Scientist: The target is a phage protein from Bacillales, possibly just one domain of it: MTITVNAVRNAVIAKLNTFFPSPAYRKYGEEIAQGFQAPCFFIKLFPVQQTQIMGRRYSRQHTFNVHYFPSTDYSNEEMHSIAEQLYEVLEYITPAAMPVRGTKMKQEIHDSVLHFWVEYSFDVYKPIEETKMQKLEGVDFDNTRDNKIENNETDN

The starting minibinder is: GVEELLEEVRELKRMVENGEGLTRSEAMRRFVRLFYEAQRKKEEYKGDPEAEAILEEAQATPFETLIAIVDVFSEEFLQ

A model of the two together, with the target as the first chain:
């Protein structure tokens, strides 16, 4: 089973919803929102990076910036309290039932907004293409051929 | 009034997207001021459907402006 980008993003939002329930704390992604209203979280997922480590092993890195807008402008005490909670709330997320630990966490408070960063990184493995050796002659190195892989860890 | 608020939000978005005349902090401070002003005006103009429609757009535009600020200054946010 491959943990998708959407699964990671949804797991972050689910953690925030559990500990900061709606409607008291609204959550917004990058889509256009109706009624953008404080207090709220704006969650930005930056471009996902995937880097080959060795062979079929790749590292996938997901960096989130979670913005918190306090109930009123310039509510530093509220923002510090939220930040302390975010270190705990986002320490683990469970995309596709797989716990992933948050790393590189940091906070900044400026301009009446709390900015909280967290990274979720994990390894993924590209499946081996073992079918049809006749058709793929001399392909011991070619695990990247994109004929359909029949038994991927599949959809949930 | 509310029309002036909407025009200020639209101007901020334009300035951010053009990448001129503003630092990240300046853009964010203007965004925050306009966002909370829009929120306060929604309470003030509750029950006035024409003003509420303008404020709905003004609130959507601050959100679009936040996205633009993050996109334009993304390297600074990643630090």
């Amino acid at each position: 089973m491959t943990i998708t980008v959407n699964a990671v993003r949804n797991a972050v939002i689910a953690k925030l919803n559990t500990f900061f329930p709606s409607p008291a704390y609204r959550k917004y992604g990058e889509e256009i929102a109706q009624g953008f209203q404080a207090p709220c979280f704006f969650i930005k997922l930056f471009p996902v990076q995937q880097t080959q480590i060795m062979g079929r092993r790749y590292s996938r890195q997901h960096t989130f910036n979670v913005h918190y807008f306090p109930s009123t402008d310039y509510s530093n005490e509220e923002m510090h309290s939220i930040a302390e909670q975010l270190y705990e709330v986002l320490e683990y997320i469970t995309p596709a039932a797989m716990p992933v630990r948050g790393t590189k966490m940091k906070q900044e408070i400026h301009d009446s907004v709390l900015h909280f960063w967290v990274e979720y990184s994990f390894d993924v493995y590209k499946p081996i293409e073992e079918t049809k050796m006749q058709k793929l002659e001399g392909v011991d190195f070619d695990n990247t051929r994109d004929n359909k892989i029949e038994n991927n860890e599949t959809d949930n | 009034g509310v029309e002036e608020l909407l025009e200020e939000v639209r101007e901020l978005k334009r300035m951010v997207e053009n990448g001129e005349g503003l630092t990240r902090s300046e853009a964010m401070r203007r965004f925050v001021r306009l966002f909370y002003e829009a929120q306060r005006k929604k309470e003030e103009y509750k029950g006035d459907p024409e003003a509420e429609a303008i404020l709905e757009e003004a609130q959507a535009t601050p959100f679009e402006t936040l996205i633009a600020i993050v996109d334009v200054f993304s390297e600074e946010f990643l630090q």

All structures and binding effects here are predicted from modelled interfaces, not measured.

Is predicted binding diminished by changing tyrosine 36 to alanine, in the binder's second helix?

Colleague: Yes, greatly, so the starting design remains the current lead. Tyr36 lies against the target's Ala38, Thr72 and Asp73 and hydrogen-bonds to the backbone of Pro70. With alanine, no reliable bound arrangement emerges, suggesting that the ring and its hydroxyl anchor this helix.

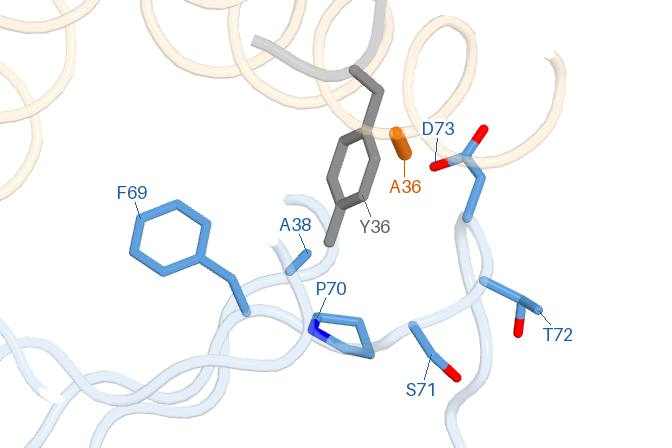
Tyrosine 36 to alanine near the target's Ala38, Pro70, Thr72 and Asp73, with the old side chain gray, the new one orange and target residues blue. In every panel, a dashed line is a polar contact in that particular model; the text counts only contacts that most of the models share.

Scientist: How does glutamine 39 to leucine, one turn along, affect the computed favourability of binding?

Colleague: It falls steeply, and the edit is dropped. Gln39 touches the target's Gln37 and Ala38, hydrogen-bonding to the latter's backbone. Leucine cannot make that bond, which may be why this variant has no dependable placement.

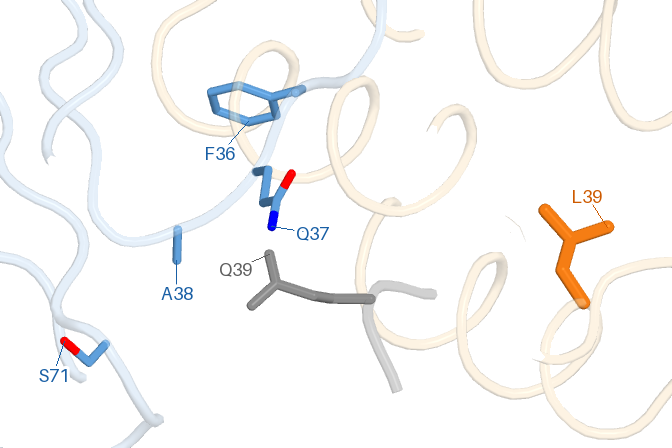
Glutamine 39 to leucine, overlaid on the earlier design's pose, beside the target's Gln37 and Ala38.

Scientist: Does phenylalanine 35 to tyrosine, in the same helix, make the modelled association less stable?

Colleague: No, stability is about the same, so the lead stays. Phe35 meets the target's Phe36, Gln37, Ala38 and Phe69. Tyrosine gives up Gln37 and Phe69 but bonds to the Ala38 backbone, while binder Gln39 switches its bond to target Ser71. The exchanges seem to cancel.

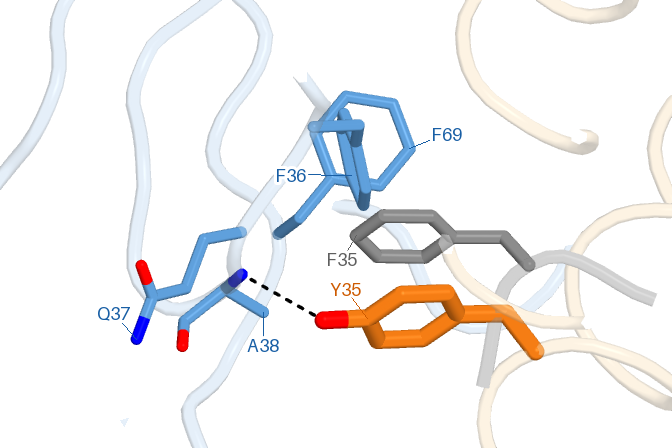
Phenylalanine 35 to tyrosine among the target's Phe36, Gln37, Ala38 and Phe69.

Scientist: In the third helix, is phenylalanine 63 to histidine predicted to make a better binder?

Colleague: Yes, and it becomes the current lead. Histidine keeps phenylalanine's contacts with the target's Tyr28, Phe36 and Phe42, adds Ile32, and hydrogen-bonds to the backbones of Gly29 and Ala33. A ring with polar nitrogens apparently suits this mix of aromatic side chains and exposed loop backbone.

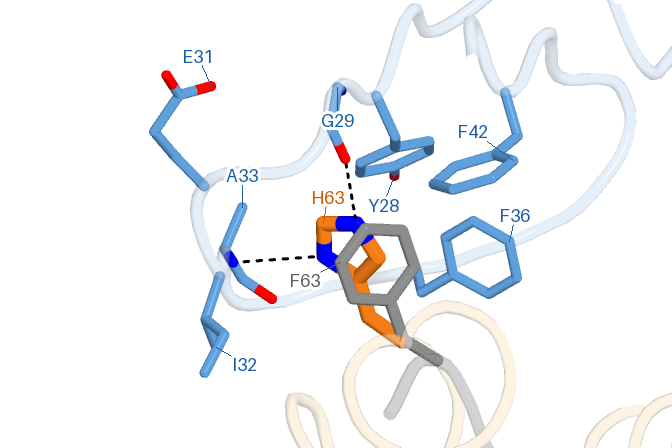
Phenylalanine 63 to histidine near the target's Tyr28, Gly29, Ile32, Ala33 and Phe36.

Scientist: Is expected binding diminished by phenylalanine 35 to tyrosine together with leucine 78 to alanine, near the binder's C-terminus?

Colleague: Yes, sharply, and neither is kept. Tyr35 makes the same trade as before. Ala78 still reaches the target's Phe46 and Trp117, as leucine does, so the contacts hardly explain the size of the drop. Since Tyr35 alone is neutral in the starting design, I suspect the lost hydrophobic bulk at 78, but that edit isn't isolated.

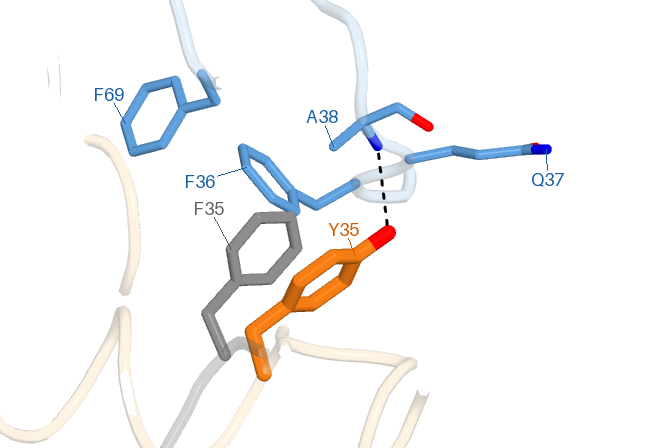
Phenylalanine 35 to tyrosine in the paired variant, with the target's Phe36, Gln37, Ala38 and Phe69.

Scientist: How does predicted favourability respond to histidine 63 to phenylalanine plus valine 70 to isoleucine, both in the third helix?

Colleague: It goes down, and both are discarded. Phe63 forfeits the bonds to the target's Gly29 and Ala33, consistent with the earlier preference for histidine. Ile70 keeps valine's contacts with target Phe42 and Lys44 and adds His67, but its own effect can't be separated.

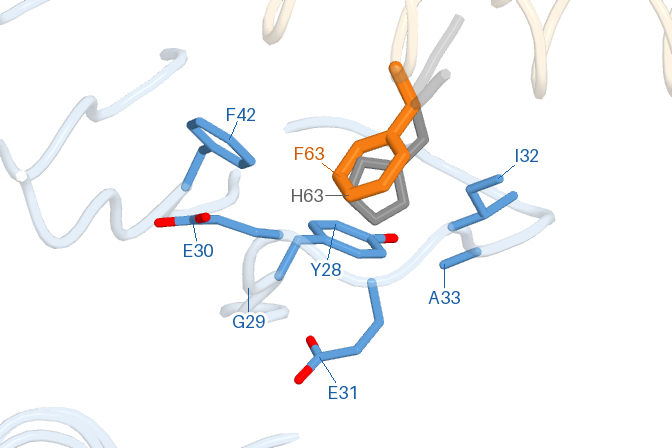
Histidine 63 to phenylalanine near the target's Tyr28, Gly29, Ile32, Ala33 and Phe42.

Scientist: Does isoleucine 67 to glutamine, midway along that helix, destabilize the modelled association?

Colleague: Yes, so isoleucine stays. It rests against the target's Glu30 and Phe42, whereas glutamine only grazes them and Lys44. The binder's His63 and Glu64 also lose contact with target Phe36 and Ile32, respectively. A flexible polar chain probably fills this spot less well.

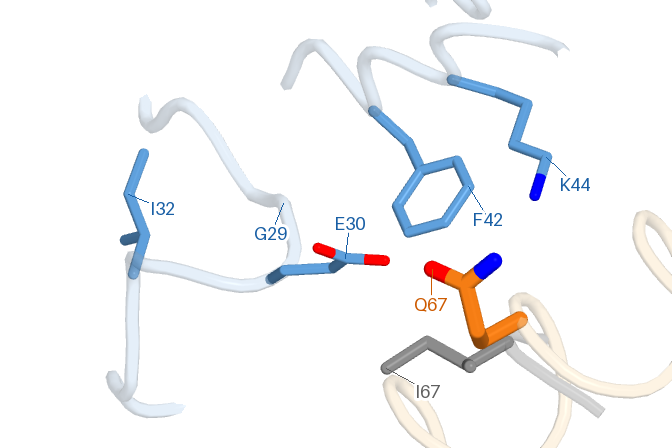
Isoleucine 67 to glutamine beside the target's Glu30, Phe42 and Lys44.

Scientist: Is a variant with serine 74 to glutamate and phenylalanine 77 to tyrosine, late in that helix, expected to bind better than the current lead?

Colleague: Yes, and both edits carry forward. Glu74 keeps serine's contact with the target's Phe46 and adds Pro47. Tyr77 retains the ring's contacts with target Phe46, His115 and Trp117, reaches Asn65 and hydrogen-bonds to His67. A hydroxyl plausibly suits those polar strand residues, though either edit could supply the gain.

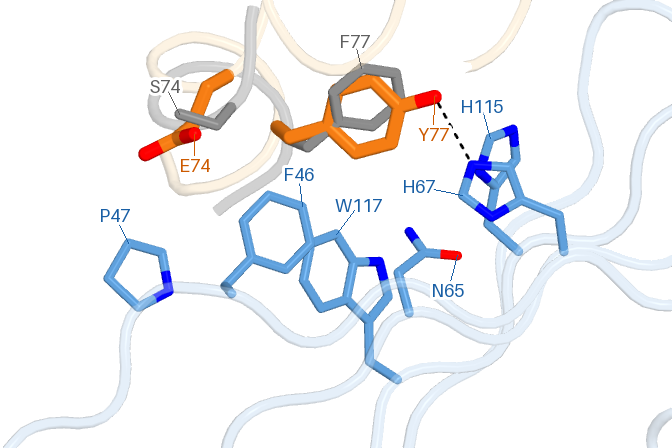
Phenylalanine 77 to tyrosine and serine 74 to glutamate, with the target's Phe46, Pro47, Asn65, His67, His115 and Trp117.

Scientist: On this new lead, is predicted binding diminished by isoleucine 67 to glutamine?

Colleague: Yes, and it is again set aside. Glutamine holds on to the target's Phe42 but loses Glu30. Binder His63 gains a bond to the target's Glu31 backbone yet leaves Tyr28 and Phe36, so Ile67 may also help seat its neighbours.

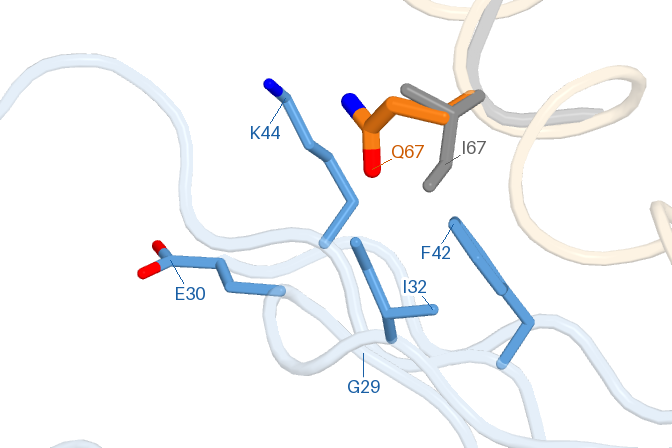
Isoleucine 67 to glutamine near the target's Glu30, Ile32 and Phe42.

Scientist: What does proline 62 to leucine, early in the third helix, do to computed favourability?

Colleague: It goes up, giving a new lead. Both residues touch the target's Phe36. The binder's Gln39 gains contact with target Gln37 and Ala38, and its Gln59 with Gly35, although salt bridges to target Asp73 and Lys44 disappear. Leucine may cover the aromatic ring better or make a more regular helix; the contacts don't settle which.

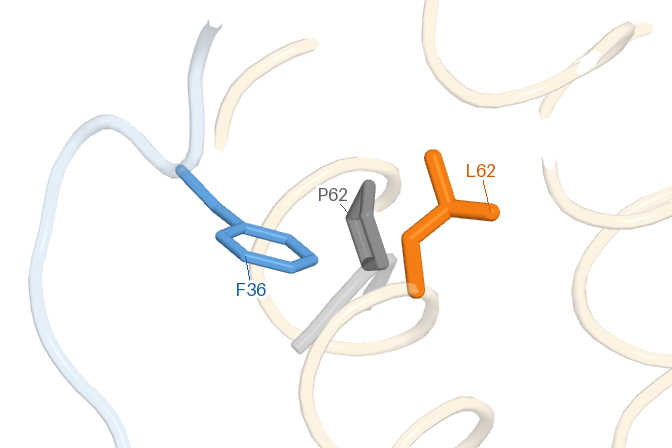
Proline 62 to leucine beside the target's Phe36.

Scientist: Does arginine 24 to tyrosine, at the start of the second helix, make the predicted association less stable?

Colleague: No, it's much the same, and arginine stays. Arg24 only brushes the target's Glu108 and His115, while tyrosine settles against His110. That brings no net benefit, suggesting a peripheral position.

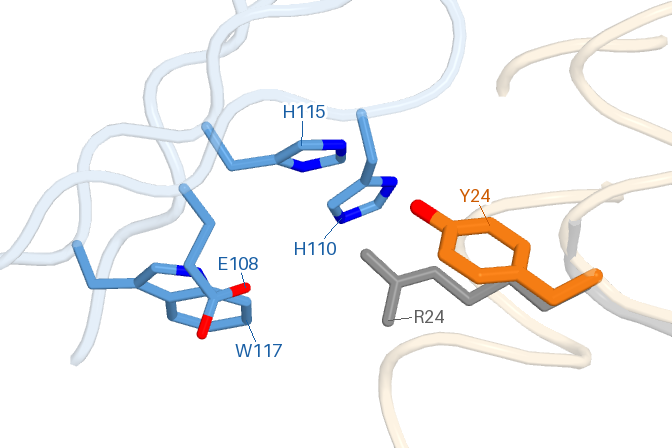
Arginine 24 to tyrosine near the target's Glu108, His110 and His115.

Scientist: Is leucine 78 to aspartate predicted to improve on the current lead?

Colleague: No, it's a poorer binder in the model, so leucine remains. Leu78 leans on the target's Phe46, which aspartate scarcely reaches, and binder Tyr77 loses its bond to target His67. A short, charged side chain is probably a poor partner for that ring.

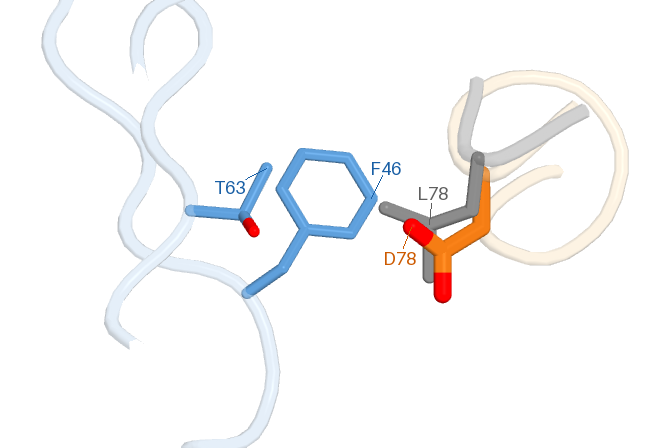
Leucine 78 to aspartate beside the target's Phe46 and Thr63.

Scientist: Is modelled binding diminished by phenylalanine 35 to alanine?

Colleague: No, it's essentially undiminished, and the lead is unchanged. Alanine keeps the target's Phe36 but loses Gln37, Ala38 and Phe69. New links may compensate: binder Tyr36 touches target Pro70, and binder Arg40 forms a salt bridge with target Asp73. Despite its broad contact, the ring at 35 appears dispensable.

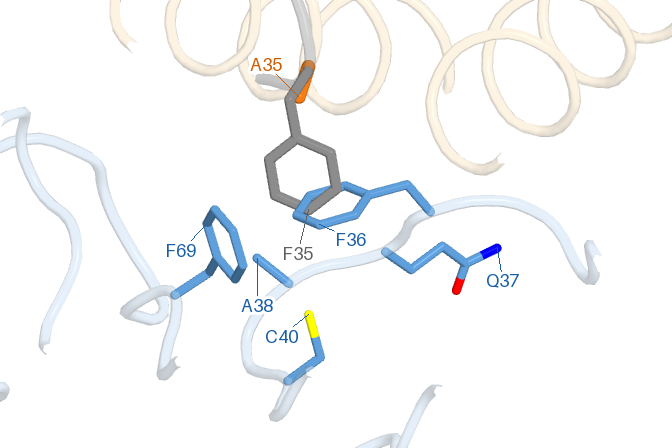
Phenylalanine 35 to alanine among the target's Phe36, Gln37, Ala38 and Phe69.

Scientist: How is predicted favourability affected by valine 70 to tyrosine?

Colleague: It goes down, so valine is retained. Val70 touches the target's Lys44 and Phe46. Tyrosine adds Phe42 and hydrogen-bonds to Asn65 and His67, but binder Tyr77 loses its contact with Asn65 and its bond to His67. The tyrosines seem to compete for the same partners.

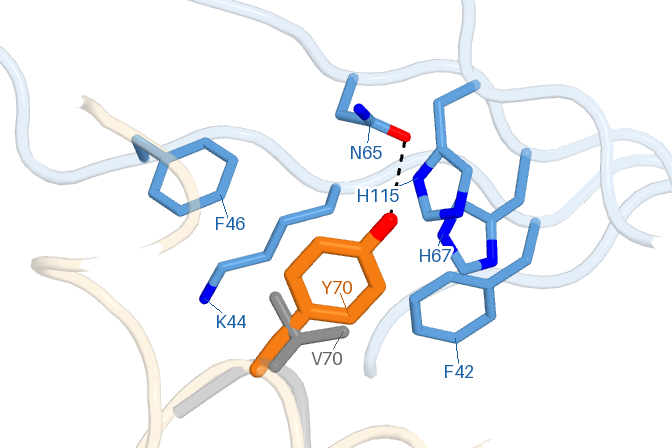
Valine 70 to tyrosine near the target's Phe42, Lys44, Phe46, Asn65 and His67.

Scientist: Does arginine 24 to lysine make the computed association less stable?

Colleague: No, stability barely moves, and the edit isn't adopted. Lysine keeps the positive charge and trades faint contact with the target's Glu108 and His115 for equally faint contact with His110, again suggesting that little depends on this position.

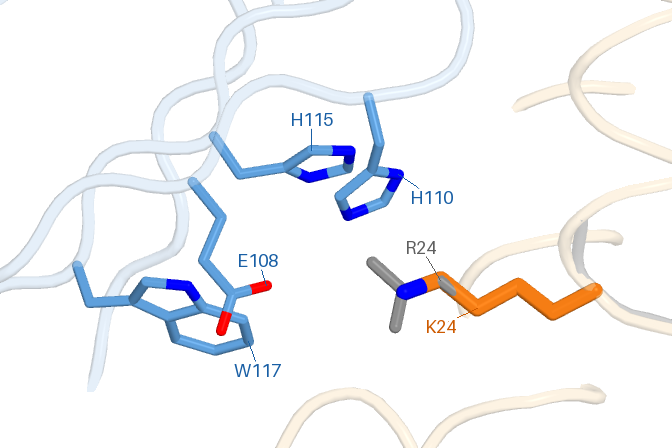
Arginine 24 to lysine near the target's Glu108, His110 and His115.

Scientist: Is the glutamate 74 to threonine variant expected to bind better than the current lead?

Colleague: No, they're on par, so glutamate stays. Threonine keeps the target's Phe46 and loses Pro47, while binder Asp71 regains its salt bridge with target Lys44. Glutamate's charge seems unnecessary, hinting that Tyr77 matters more in the earlier pair.

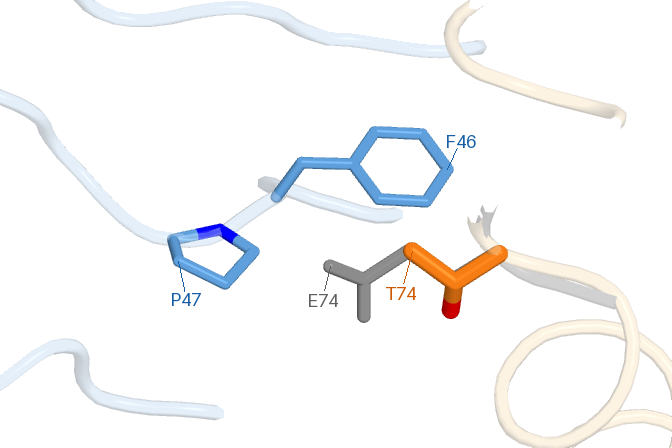
Glutamate 74 to threonine beside the target's Phe46 and Pro47.

Scientist: Which design comes out best overall?

Colleague: The one carrying Leu62, His63, Glu74 and Tyr77, which has a confidently modelled interface and is predicted to bind far better than the start: GVEELLEEVRELKRMVENGEGLTRSEAMRRFVRLFYEAQRKKEEYKGDPEAEAILEEAQATLHETLIAIVDVFEEEYLQ

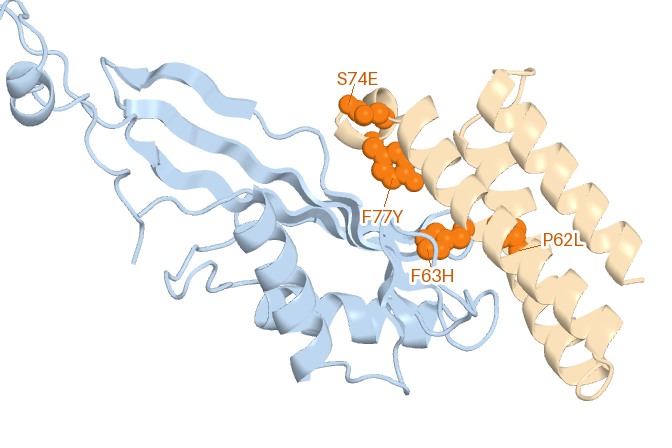
The final complex, with the target pale blue, the binder pale orange and side chains that differ from the start as orange spheres.

Scientist: What does this target want from a binder?

Colleague: The predictions favour hydrophobic cover for its aromatic residues, plus hydrogen bonds to its loop backbones. In the binder's second helix, that means Tyr36 and Gln39, bonding to the backbones of target Pro70 and Ala38. In the third, it means histidine at 63 for target Gly29 and Ala33, with nonpolar Leu62, Ile67 and Leu78 against target Phe36, Phe42 and Phe46. Tyr77 reaching target His67 also looks useful, though it only enters alongside Glu74.

Binder positions 24, 35 and 74 tolerate the replacements tried. The predictions argue against removing the ring at 36 or the amide at 39, putting glutamine at 67 or aspartate at 78, and placing a bulky tyrosine at 70, where extra contacts appear to come at Tyr77's expense.